Designing a nanobody against a YCII-related protein from Devosia

The target, a YCII-related domain-containing protein from Devosia sp., poses a problem of mixed chemistry. Its site sets helical leucines and a phenylalanine among charged and polar side chains, beside a strand and a serine-rich loop. A binder must cover the nonpolar surface while accommodating the polar groups around it.

Target sequence: MRWIAIFTNKVNTQKLREAHLQAHLEYFSAQTKITLAGSTTPHGSSASNGGVWVIKDASYEEALKICEDDPFFIAGLRQRIDLFEYKVAPKFENAV

Starting nanobody sequence: QVQLQESGGGLVQPGGSLRLSCAASGSGFVPILMGWYRQAPGKQREQVATISIIGTTDYADSVKGRFTISRDNAKNTVYLQMNSLKPEDTAVYYCNAEALDLGDDWFDSWGQGTQVTVSS

Predicted complex (target, then binder):
Amino acid sequence: MRWIAIFTNKVNTQKLREAHLQAHLEYFSAQTKITLAGSTTPHGSSASNGGVWVIKDASYEEALKICEDDPFFIAGLRQRIDLFEYKVAPKFENAV
Amino acid sequence: QVQLQESGGGLVQPGGSLRLSCAASGSGFVPILMGWYRQAPGKQREQVATISIIGTTDYADSVKGRFTISRDNAKNTVYLQMNSLKPEDTAVYYCNAEALDLGDDWFDSWGQGTQVTVSS
């Protein structure tokens, strides 16, 4: 199954980001099942408020574990994770 | 801002060895991918070797078995060990880093280059 994970960050996380960015990027770079990743920034803001991952070939429990083993999650940077099964239009199957 | 400083270039005889180093200086960024590119006179710049933050490497076919890339994440430094050098390896060698900053902006930086000359 394919999943979309939508991350919402806590406010005032700049110090947590600085402390854990290296470990987060090492973790992310080692994940072979993440097929799309990016950060989100609200309109009019200079600061990211979260991000999105697409995760392939996983059960719900495996996809959730991929999200929760992230150093950013462990450090308490994420306010919430919304994890939904993600069904892709056939034209875009190879984009995610 | 990221600044890249190469070192270790020079003149060497065929069959010789050189070790290039490139240090990324500055604050507020993490290099995801670091690597070496080279440009000989009259030729386009080509990838020589890259190494990811987790140590995954990629080499040009022309240098496989002769060159080894490595990195020290604590120092934000990448190294290129060049063995069994050939005249065809003569070029300016450029360091490149692709990085993410604390504001989640992706960027890349290039060094000024270091000359490697392989000649009898």

All structures here are computed, and every effect on binding is estimated from them rather than measured. Numbering runs sequentially along each chain, not by an antibody scheme. Each round substitutes residues in the best design so far; substituted residues are always the binder's, and the partners they touch are the target's.

Round 1 changes Ile53 to Thr and Ile54 to Val in CDR2. Ile53 rests on the target's Leu25 and Glu26, and Ile54 on Glu26, Ser29 and Ala30. How does the variant fare against the starting design?

Prediction: It fares far worse and is dropped. The model cannot place it reliably, so its contacts are unknown. Both side chains shrink and one turns polar, which may leave too little nonpolar surface against the helix.

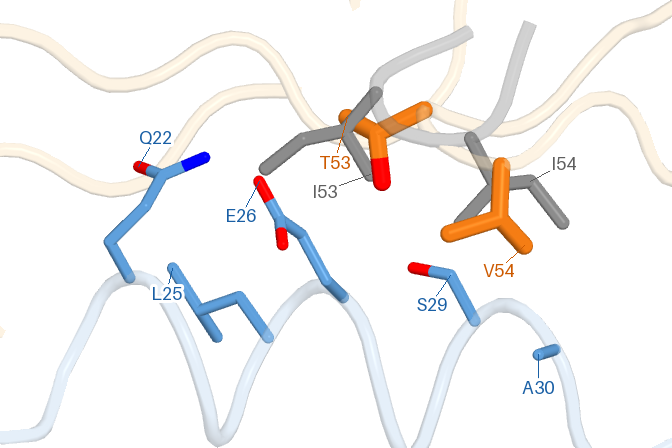
Ile53 to Thr and Ile54 to Val near the target's Leu25, Glu26, Ser29 and Ala30, with old side chains gray, new ones orange and target residues blue. Dashes in these pictures mark polar contacts in a single prediction; the discussion ignores those that don't recur across predictions.

Round 2 changes Leu100 to Tyr and Asp101 to Glu in CDR3. Leu100 lies against Leu25, while Asp101 only grazes Leu21. What happens to complex formation?

Prediction: It is disfavored, and the starting design stays. No dependable binding arrangement emerges. An aromatic ring may fit poorly where leucine meets leucine, though the longer acid could also contribute.

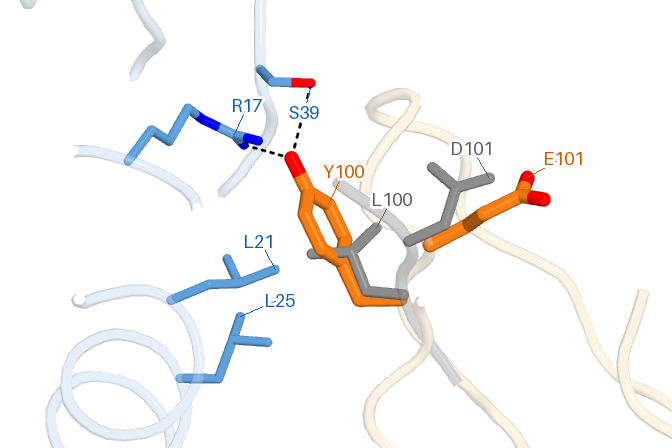
Leu100 to Tyr and Asp101 to Glu near the target's Arg17, Leu21 and Leu25.

Round 3 changes Ile32 to Ala in CDR1 and Ser52 to Asp in CDR2. Ile32 contacts Leu25, and Ser52 has no lasting partner. Is this neutral for binding?

Prediction: No, it is strongly beneficial, and both substitutions are kept. Ala32 still reaches Leu25, and Asp52 brushes Ser29. The binder's Leu102 gains contact with Arg17, and its Trp106 with Phe28. A smaller residue at 32 may let the loops settle closer, but neither substitution is tested alone.

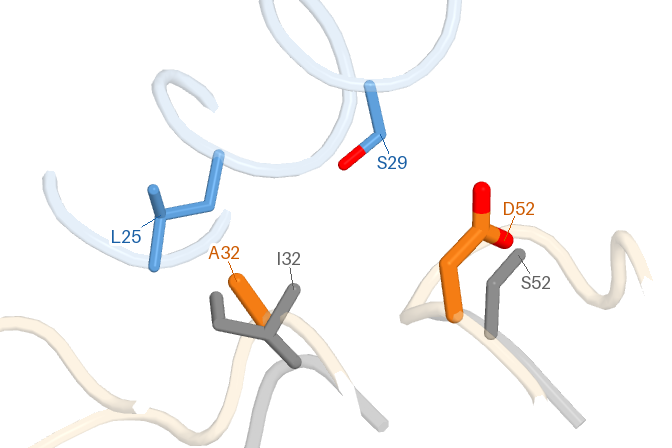
Ile32 to Ala and Ser52 to Asp near the target's Leu25 and Ser29.

Round 4 changes Val30 to Arg in CDR1 and Asp101 to Gly. Val30 sits against Leu21, Gln22 and Leu25, and Asp101 grazes Leu21. How would binding shift?

Prediction: It would likely weaken greatly, so the pair is discarded. Arg30 keeps both leucines but loses Gln22, Gly101 has no steady partner, and the binder's Leu102 leaves Arg17. A charge may be unwelcome beside the leucines, and glycine may loosen CDR3.

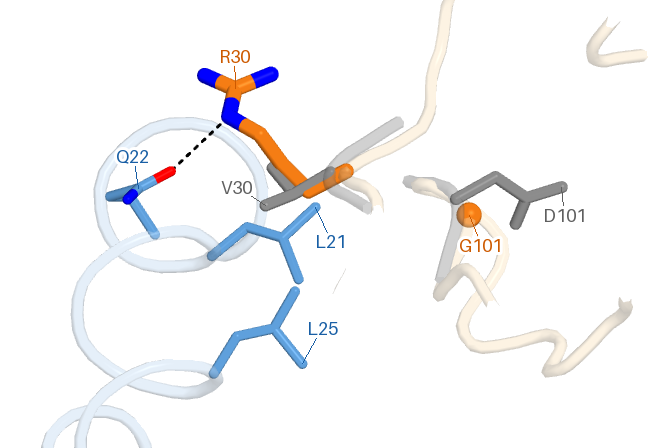
Val30 to Arg and Asp101 to Gly near the target's Leu21, Gln22 and Leu25.

Round 5 changes Asp58 to Lys in CDR2 and Gly103 to Asn in CDR3. Asp58 makes no regular contact, and Gly103 just reaches Ser48. Is this a help, a hindrance or neither?

Prediction: A help, and both are carried forward. Lys58 likewise finds no partner, while Asn103 lightly touches Gln14 and Ser48. An amide suits such polar neighbors, but these faint contacts hardly explain the gain.

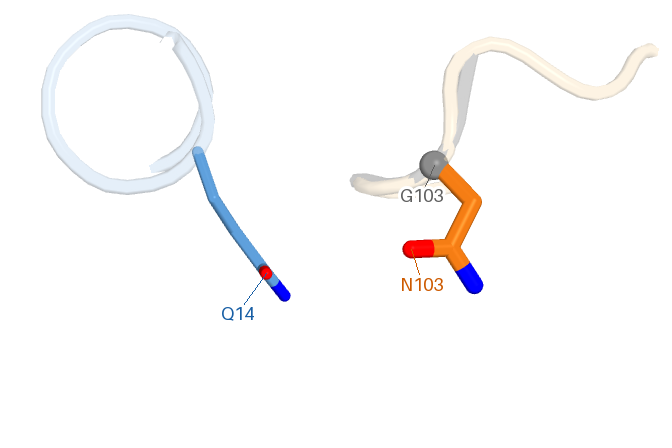
Gly103 to Asn near the target's Gln14.

Round 6 changes Phe29 to Val in CDR1 and Leu100 to Lys. Phe29 skims Leu21, and Leu100 now lies against both Leu21 and Leu25. How does this variant compare with the best design so far?

Prediction: It fares worse and is set aside. Val29 loses touch with the target, while Lys100 retains both leucines. Lysine's carbon chain can mimic leucine, but its charge probably suits this oily patch less well.

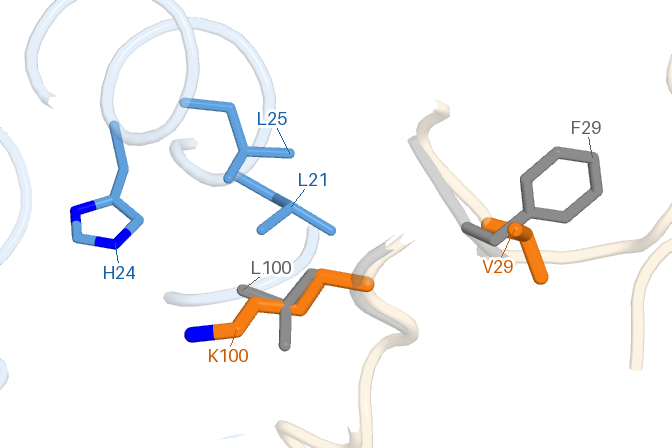
Phe29 to Val and Leu100 to Lys near the target's Leu21, His24 and Leu25.

Round 7 changes Leu102 to Tyr and Asp104 to Lys in CDR3. Leu102 leans on Arg17 and Glu18. Asp104 forms a salt bridge with Arg17, a hydrogen bond to Ser48 and a backbone hydrogen bond with Ser39. What is the effect on complex formation?

Prediction: It is strongly disfavored, and neither is kept. Tyr102 meets Glu18 and Leu21, Lys104 meets Thr41 and Ser46, and both make backbone hydrogen bonds with Arg17. Neighboring binder residues add hydrogen bonds too, but the salt bridge is gone. Bulkier residues and a positive charge near Arg17 may force the loop into a less comfortable shape.

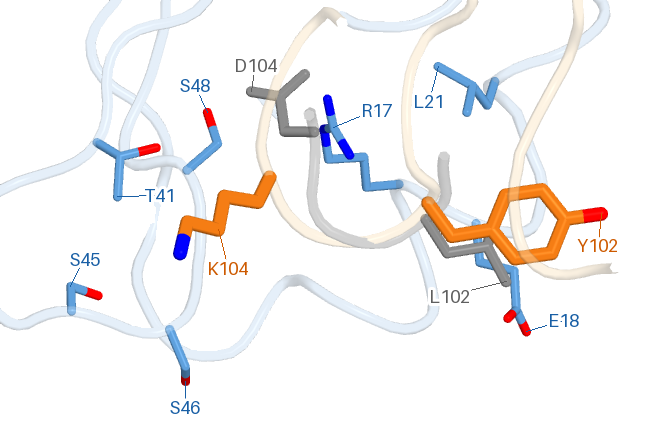
Leu102 to Tyr and Asp104 to Lys near the target's Arg17, Glu18, Leu21, Thr41, Ser46 and Ser48.

Round 8 changes Ile53 to Leu and Asp101 to Val. Ile53 contacts Leu25 and Glu26, and Asp101 grazes Leu21. Is the change neutral?

Prediction: No, it is highly detrimental and is dropped. The variant's position on the target is uncertain. Leucine has isoleucine's size but branches differently, so shape may matter at 53; alternatively, Asp101 may support the conformation of CDR3.

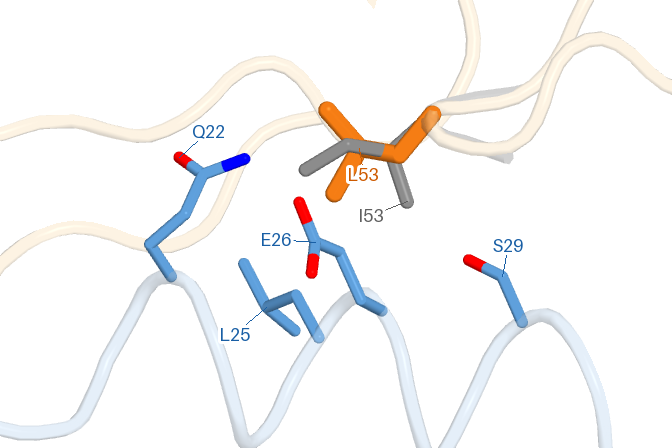
Ile53 to Leu near the target's Gln22, Leu25, Glu26 and Ser29.

Round 9 changes Lys58 back to Asp and Asn103 to Asp. Lys58 has no steady partner, and Asn103 brushes Gln14 and Ser48. Which way would binding move?

Prediction: It would probably stay about the same, so Lys58 and Asn103 remain. Asp58 also lacks a partner, and Asp103 keeps the same light contacts. This variant differs from the round 3 design only at 103, suggesting that replacing that glycine drives the gain in round 5.

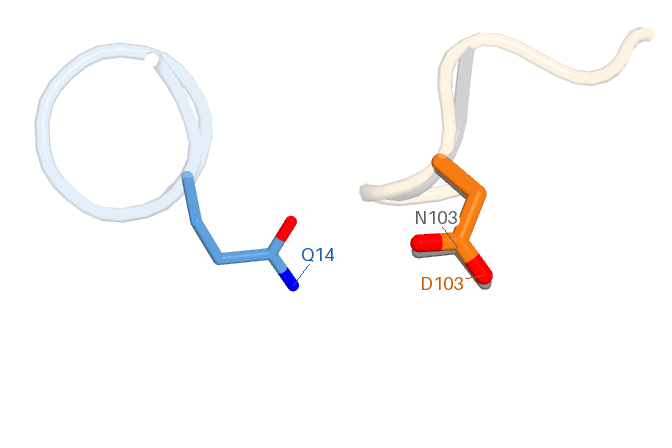
Asn103 to Asp near the target's Gln14.

Round 10 changes Phe29 to Met and Leu100 to Tyr. Phe29 skims Leu21, and Leu100 covers Leu21 and Leu25. What is the verdict: help, hindrance or neither?

Prediction: A major hindrance, and both are rejected. The new residues touch the same partners, so contacts alone do not explain the loss. Tyr100 also appears in round 2, hinting that its ring fits badly.

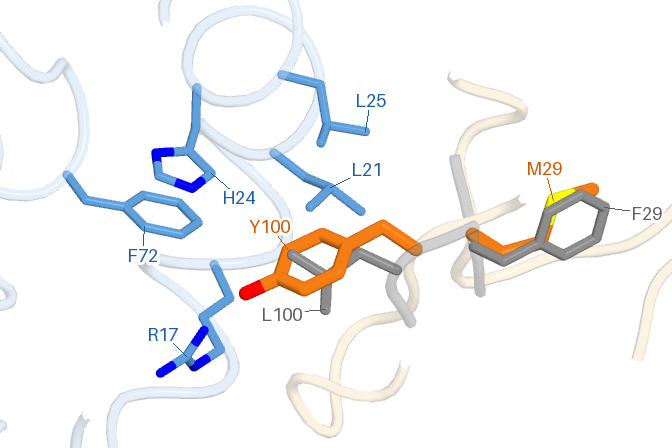
Phe29 to Met and Leu100 to Tyr near the target's Leu21, His24, Leu25 and Phe72.

Round 11 changes Asp104 to Gly and Asp105 to Ile. Asp104 holds its salt bridge with Arg17 and its hydrogen bonds with Ser39 and Ser48, while Asp105 has no regular contact. How does this variant fare?

Prediction: It fares better and becomes the best design so far. Gly104 keeps only the backbone bond with Ser39, and Ile105 settles against Thr41. The binder's Asn103 now contacts Ala47 and bonds backbone to backbone with Ser48. Glycine may let CDR3 approach the target's loop, which together with the new nonpolar contact could outweigh the lost salt bridge.

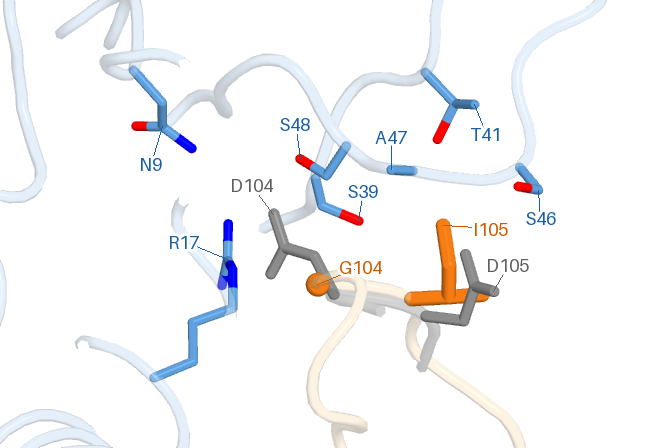
Asp104 to Gly and Asp105 to Ile near the target's Arg17, Ser39, Thr41, Ala47 and Ser48.

Round 12 changes Leu102 to Ile and Ile105 to Phe. Leu102 spans Gln14, Arg17 and Glu18, and Ile105 rests on Thr41. How does complex formation respond?

Prediction: It is disfavored, so the pair is dropped. Ile102 loses Arg17. Phe105 adds Ser46 and Ala47, but the binder's Asn103 gives up Ala47. The ring may displace its neighbor, and isoleucine may reach Arg17 less easily.

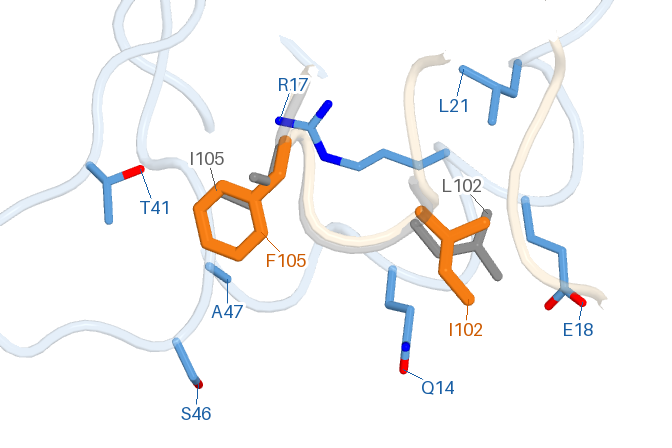
Leu102 to Ile and Ile105 to Phe near the target's Gln14, Arg17, Glu18, Thr41, Ser46 and Ala47.

Round 13 changes Val30 to Asp and Ile105 to Arg. Val30 contacts Leu21 and Leu25, and Ile105 contacts Thr41. Is binding unaffected?

Prediction: No, it suffers badly, and the variant is discarded. The model finds no trustworthy placement. Both substitutions put charge into nonpolar contacts, and burying an acid against two leucines is likely to be especially costly.

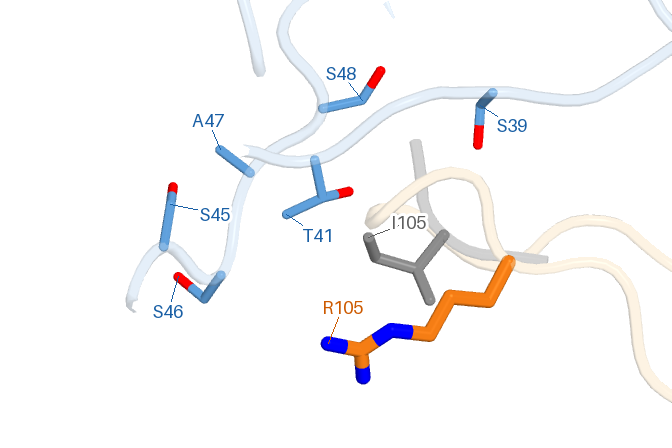
Ile105 to Arg near the target's Ser39, Thr41, Ser46 and Ala47.

Round 14 changes Leu100 to Pro and Asn103 to Ile. Leu100 covers Leu21 and Leu25, while Asn103 touches Ala47 and bonds with the backbone of Ser48. How would binding shift?

Prediction: It would likely weaken sharply, and neither is retained. The complex cannot be modelled with confidence. Proline and isoleucine both restrict the backbone, so either could distort CDR3.

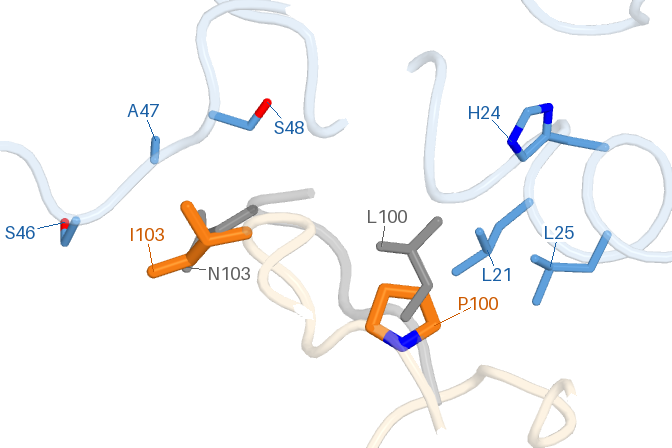
Leu100 to Pro and Asn103 to Ile, laid onto the earlier design's pose, near the target's Leu21, Leu25, Ala47 and Ser48.

Round 15 changes Asp52 to Gly and Gly104 to Asn. Asp52 brushes Ser29, and Gly104 makes its backbone bond with Ser39. Does this help, hinder or do neither?

Prediction: It hinders greatly and is rejected. Gly52 loses contact. Asn104 keeps Ser39 and adds hydrogen bonds to Arg17, Ser48 and the backbone of Gly50, but the binder's Ile105 leaves Thr41. A side chain at 104 may lever its neighbor away, and glycine may loosen CDR2. Extra hydrogen bonds do not guarantee a better design.

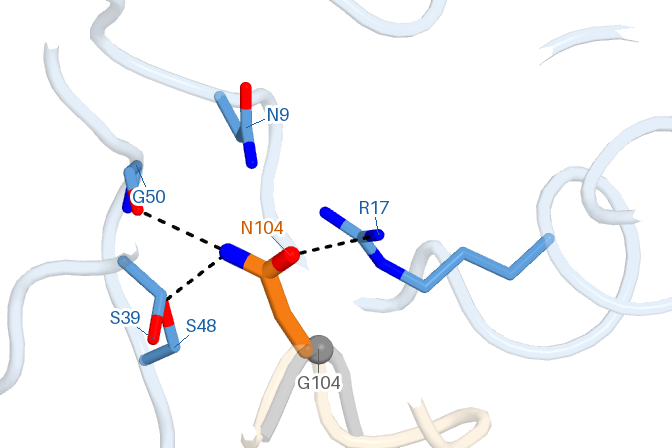
Gly104 to Asn near the target's Arg17, Ser39, Ser48 and Gly50.

Round 16 changes Leu100 to Val and Asp101 to Arg. Leu100 meets Leu21 and Leu25, and Asp101 grazes Arg17 and Leu21. How does the variant compare?

Prediction: It fares much worse and is set aside. Val100 keeps both leucines, and Arg101 grazes only Leu21. The binder's Asn103 gains a bond to the backbone of Ser46, but its Ala32 loses Leu25 and its Leu102 loses Arg17. Valine may underfill the space, and the new arginine may repel the target's Arg17.

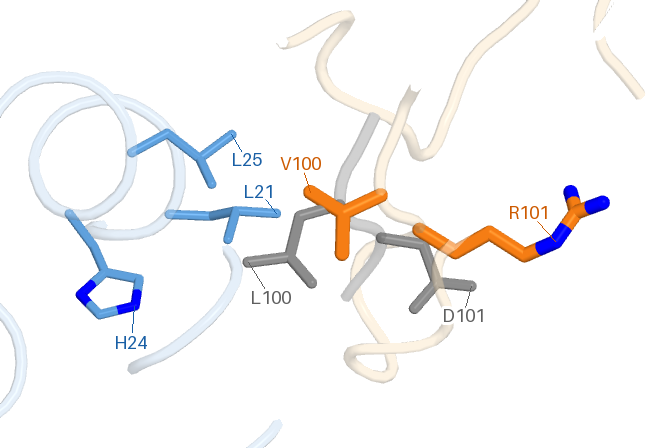
Leu100 to Val and Asp101 to Arg near the target's Leu21, His24 and Leu25.

Round 17 changes Phe29 to Ile and Leu100 to Thr. Phe29 skims Leu21, and Leu100 lies on Leu21 and Leu25. What follows for complex formation?

Prediction: It is heavily disfavored, and both are dropped. Ile29 has no lasting contact. Thr100 keeps Leu21 and hydrogen bonds to Arg17 but loses Leu25, while the binder's Leu102 and Trp106 leave Arg17 and Phe28 respectively. Threonine is probably too small and polar to anchor the loop.

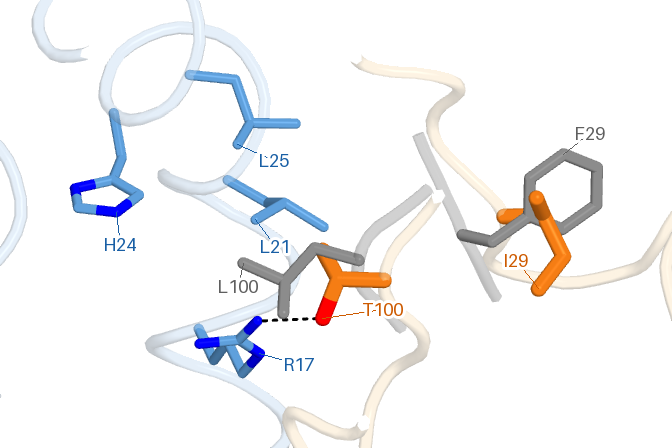
Phe29 to Ile and Leu100 to Thr near the target's Arg17, Leu21 and Leu25.

Round 18 changes Asp52 to Leu and Ile53 to Val. Asp52 brushes Ser29, and Ile53 rests on Leu25 and Glu26. Is this neutral for binding?

Prediction: No, it is detrimental, and neither is kept. The partners are unchanged and offer no explanation, though valine may cover the helix less fully.

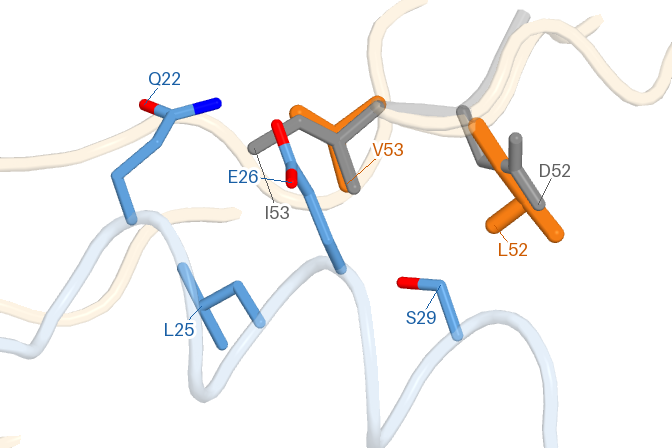
Asp52 to Leu and Ile53 to Val near the target's Leu25, Glu26 and Ser29.

The best design overall comes from round 11 and carries Ala32, Asp52, Lys58, Asn103, Gly104 and Ile105. Its interface is modelled with confidence, and it is predicted to bind far better than the starting nanobody.

Final sequence: QVQLQESGGGLVQPGGSLRLSCAASGSGFVPALMGWYRQAPGKQREQVATIDIIGTTKYADSVKGRFTISRDNAKNTVYLQMNSLKPEDTAVYYCNAEALDLNGIWFDSWGQGTQVTVSS

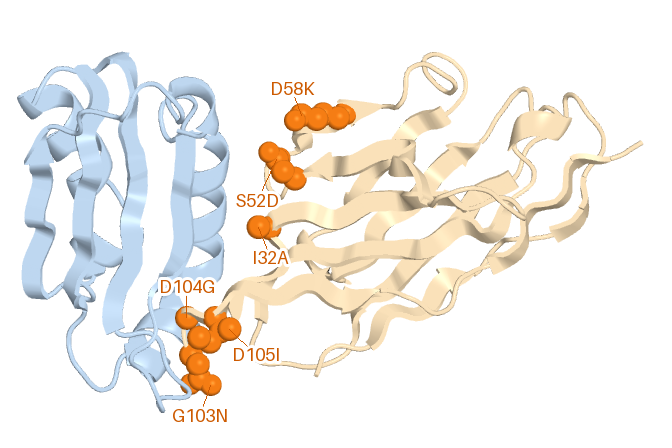
The whole final complex, with the target pale blue, the binder pale orange and side chains that differ from the start as orange spheres.

The predictions favor a close nonpolar fit around the target's Leu21 and Leu25, supplied by the binder's Val30, Ala32, Ile53 and Leu100. The binder's Trp106 extends this patch across Leu25, Phe28 and Gly38. Its Ile54 covers Glu26, Ser29 and Ala30, and its Leu102 lies along Gln14, Arg17 and Glu18. At the target's strand and loop, they favor backbone hydrogen bonds: a small polar residue at binder position 103 facing Ser48 and glycine at 104 facing Ser39, followed by isoleucine against Thr41.

The predictions discourage charge at binder position 30, bulk at 104, and every replacement tried for Ile53 or Leu100. They also suggest keeping Phe29, Asp52 and Asp101 despite their faint contacts. Because substitutions come in pairs, these preferences remain inferences, but fit appears to matter more here than a salt bridge or added side-chain hydrogen bonds.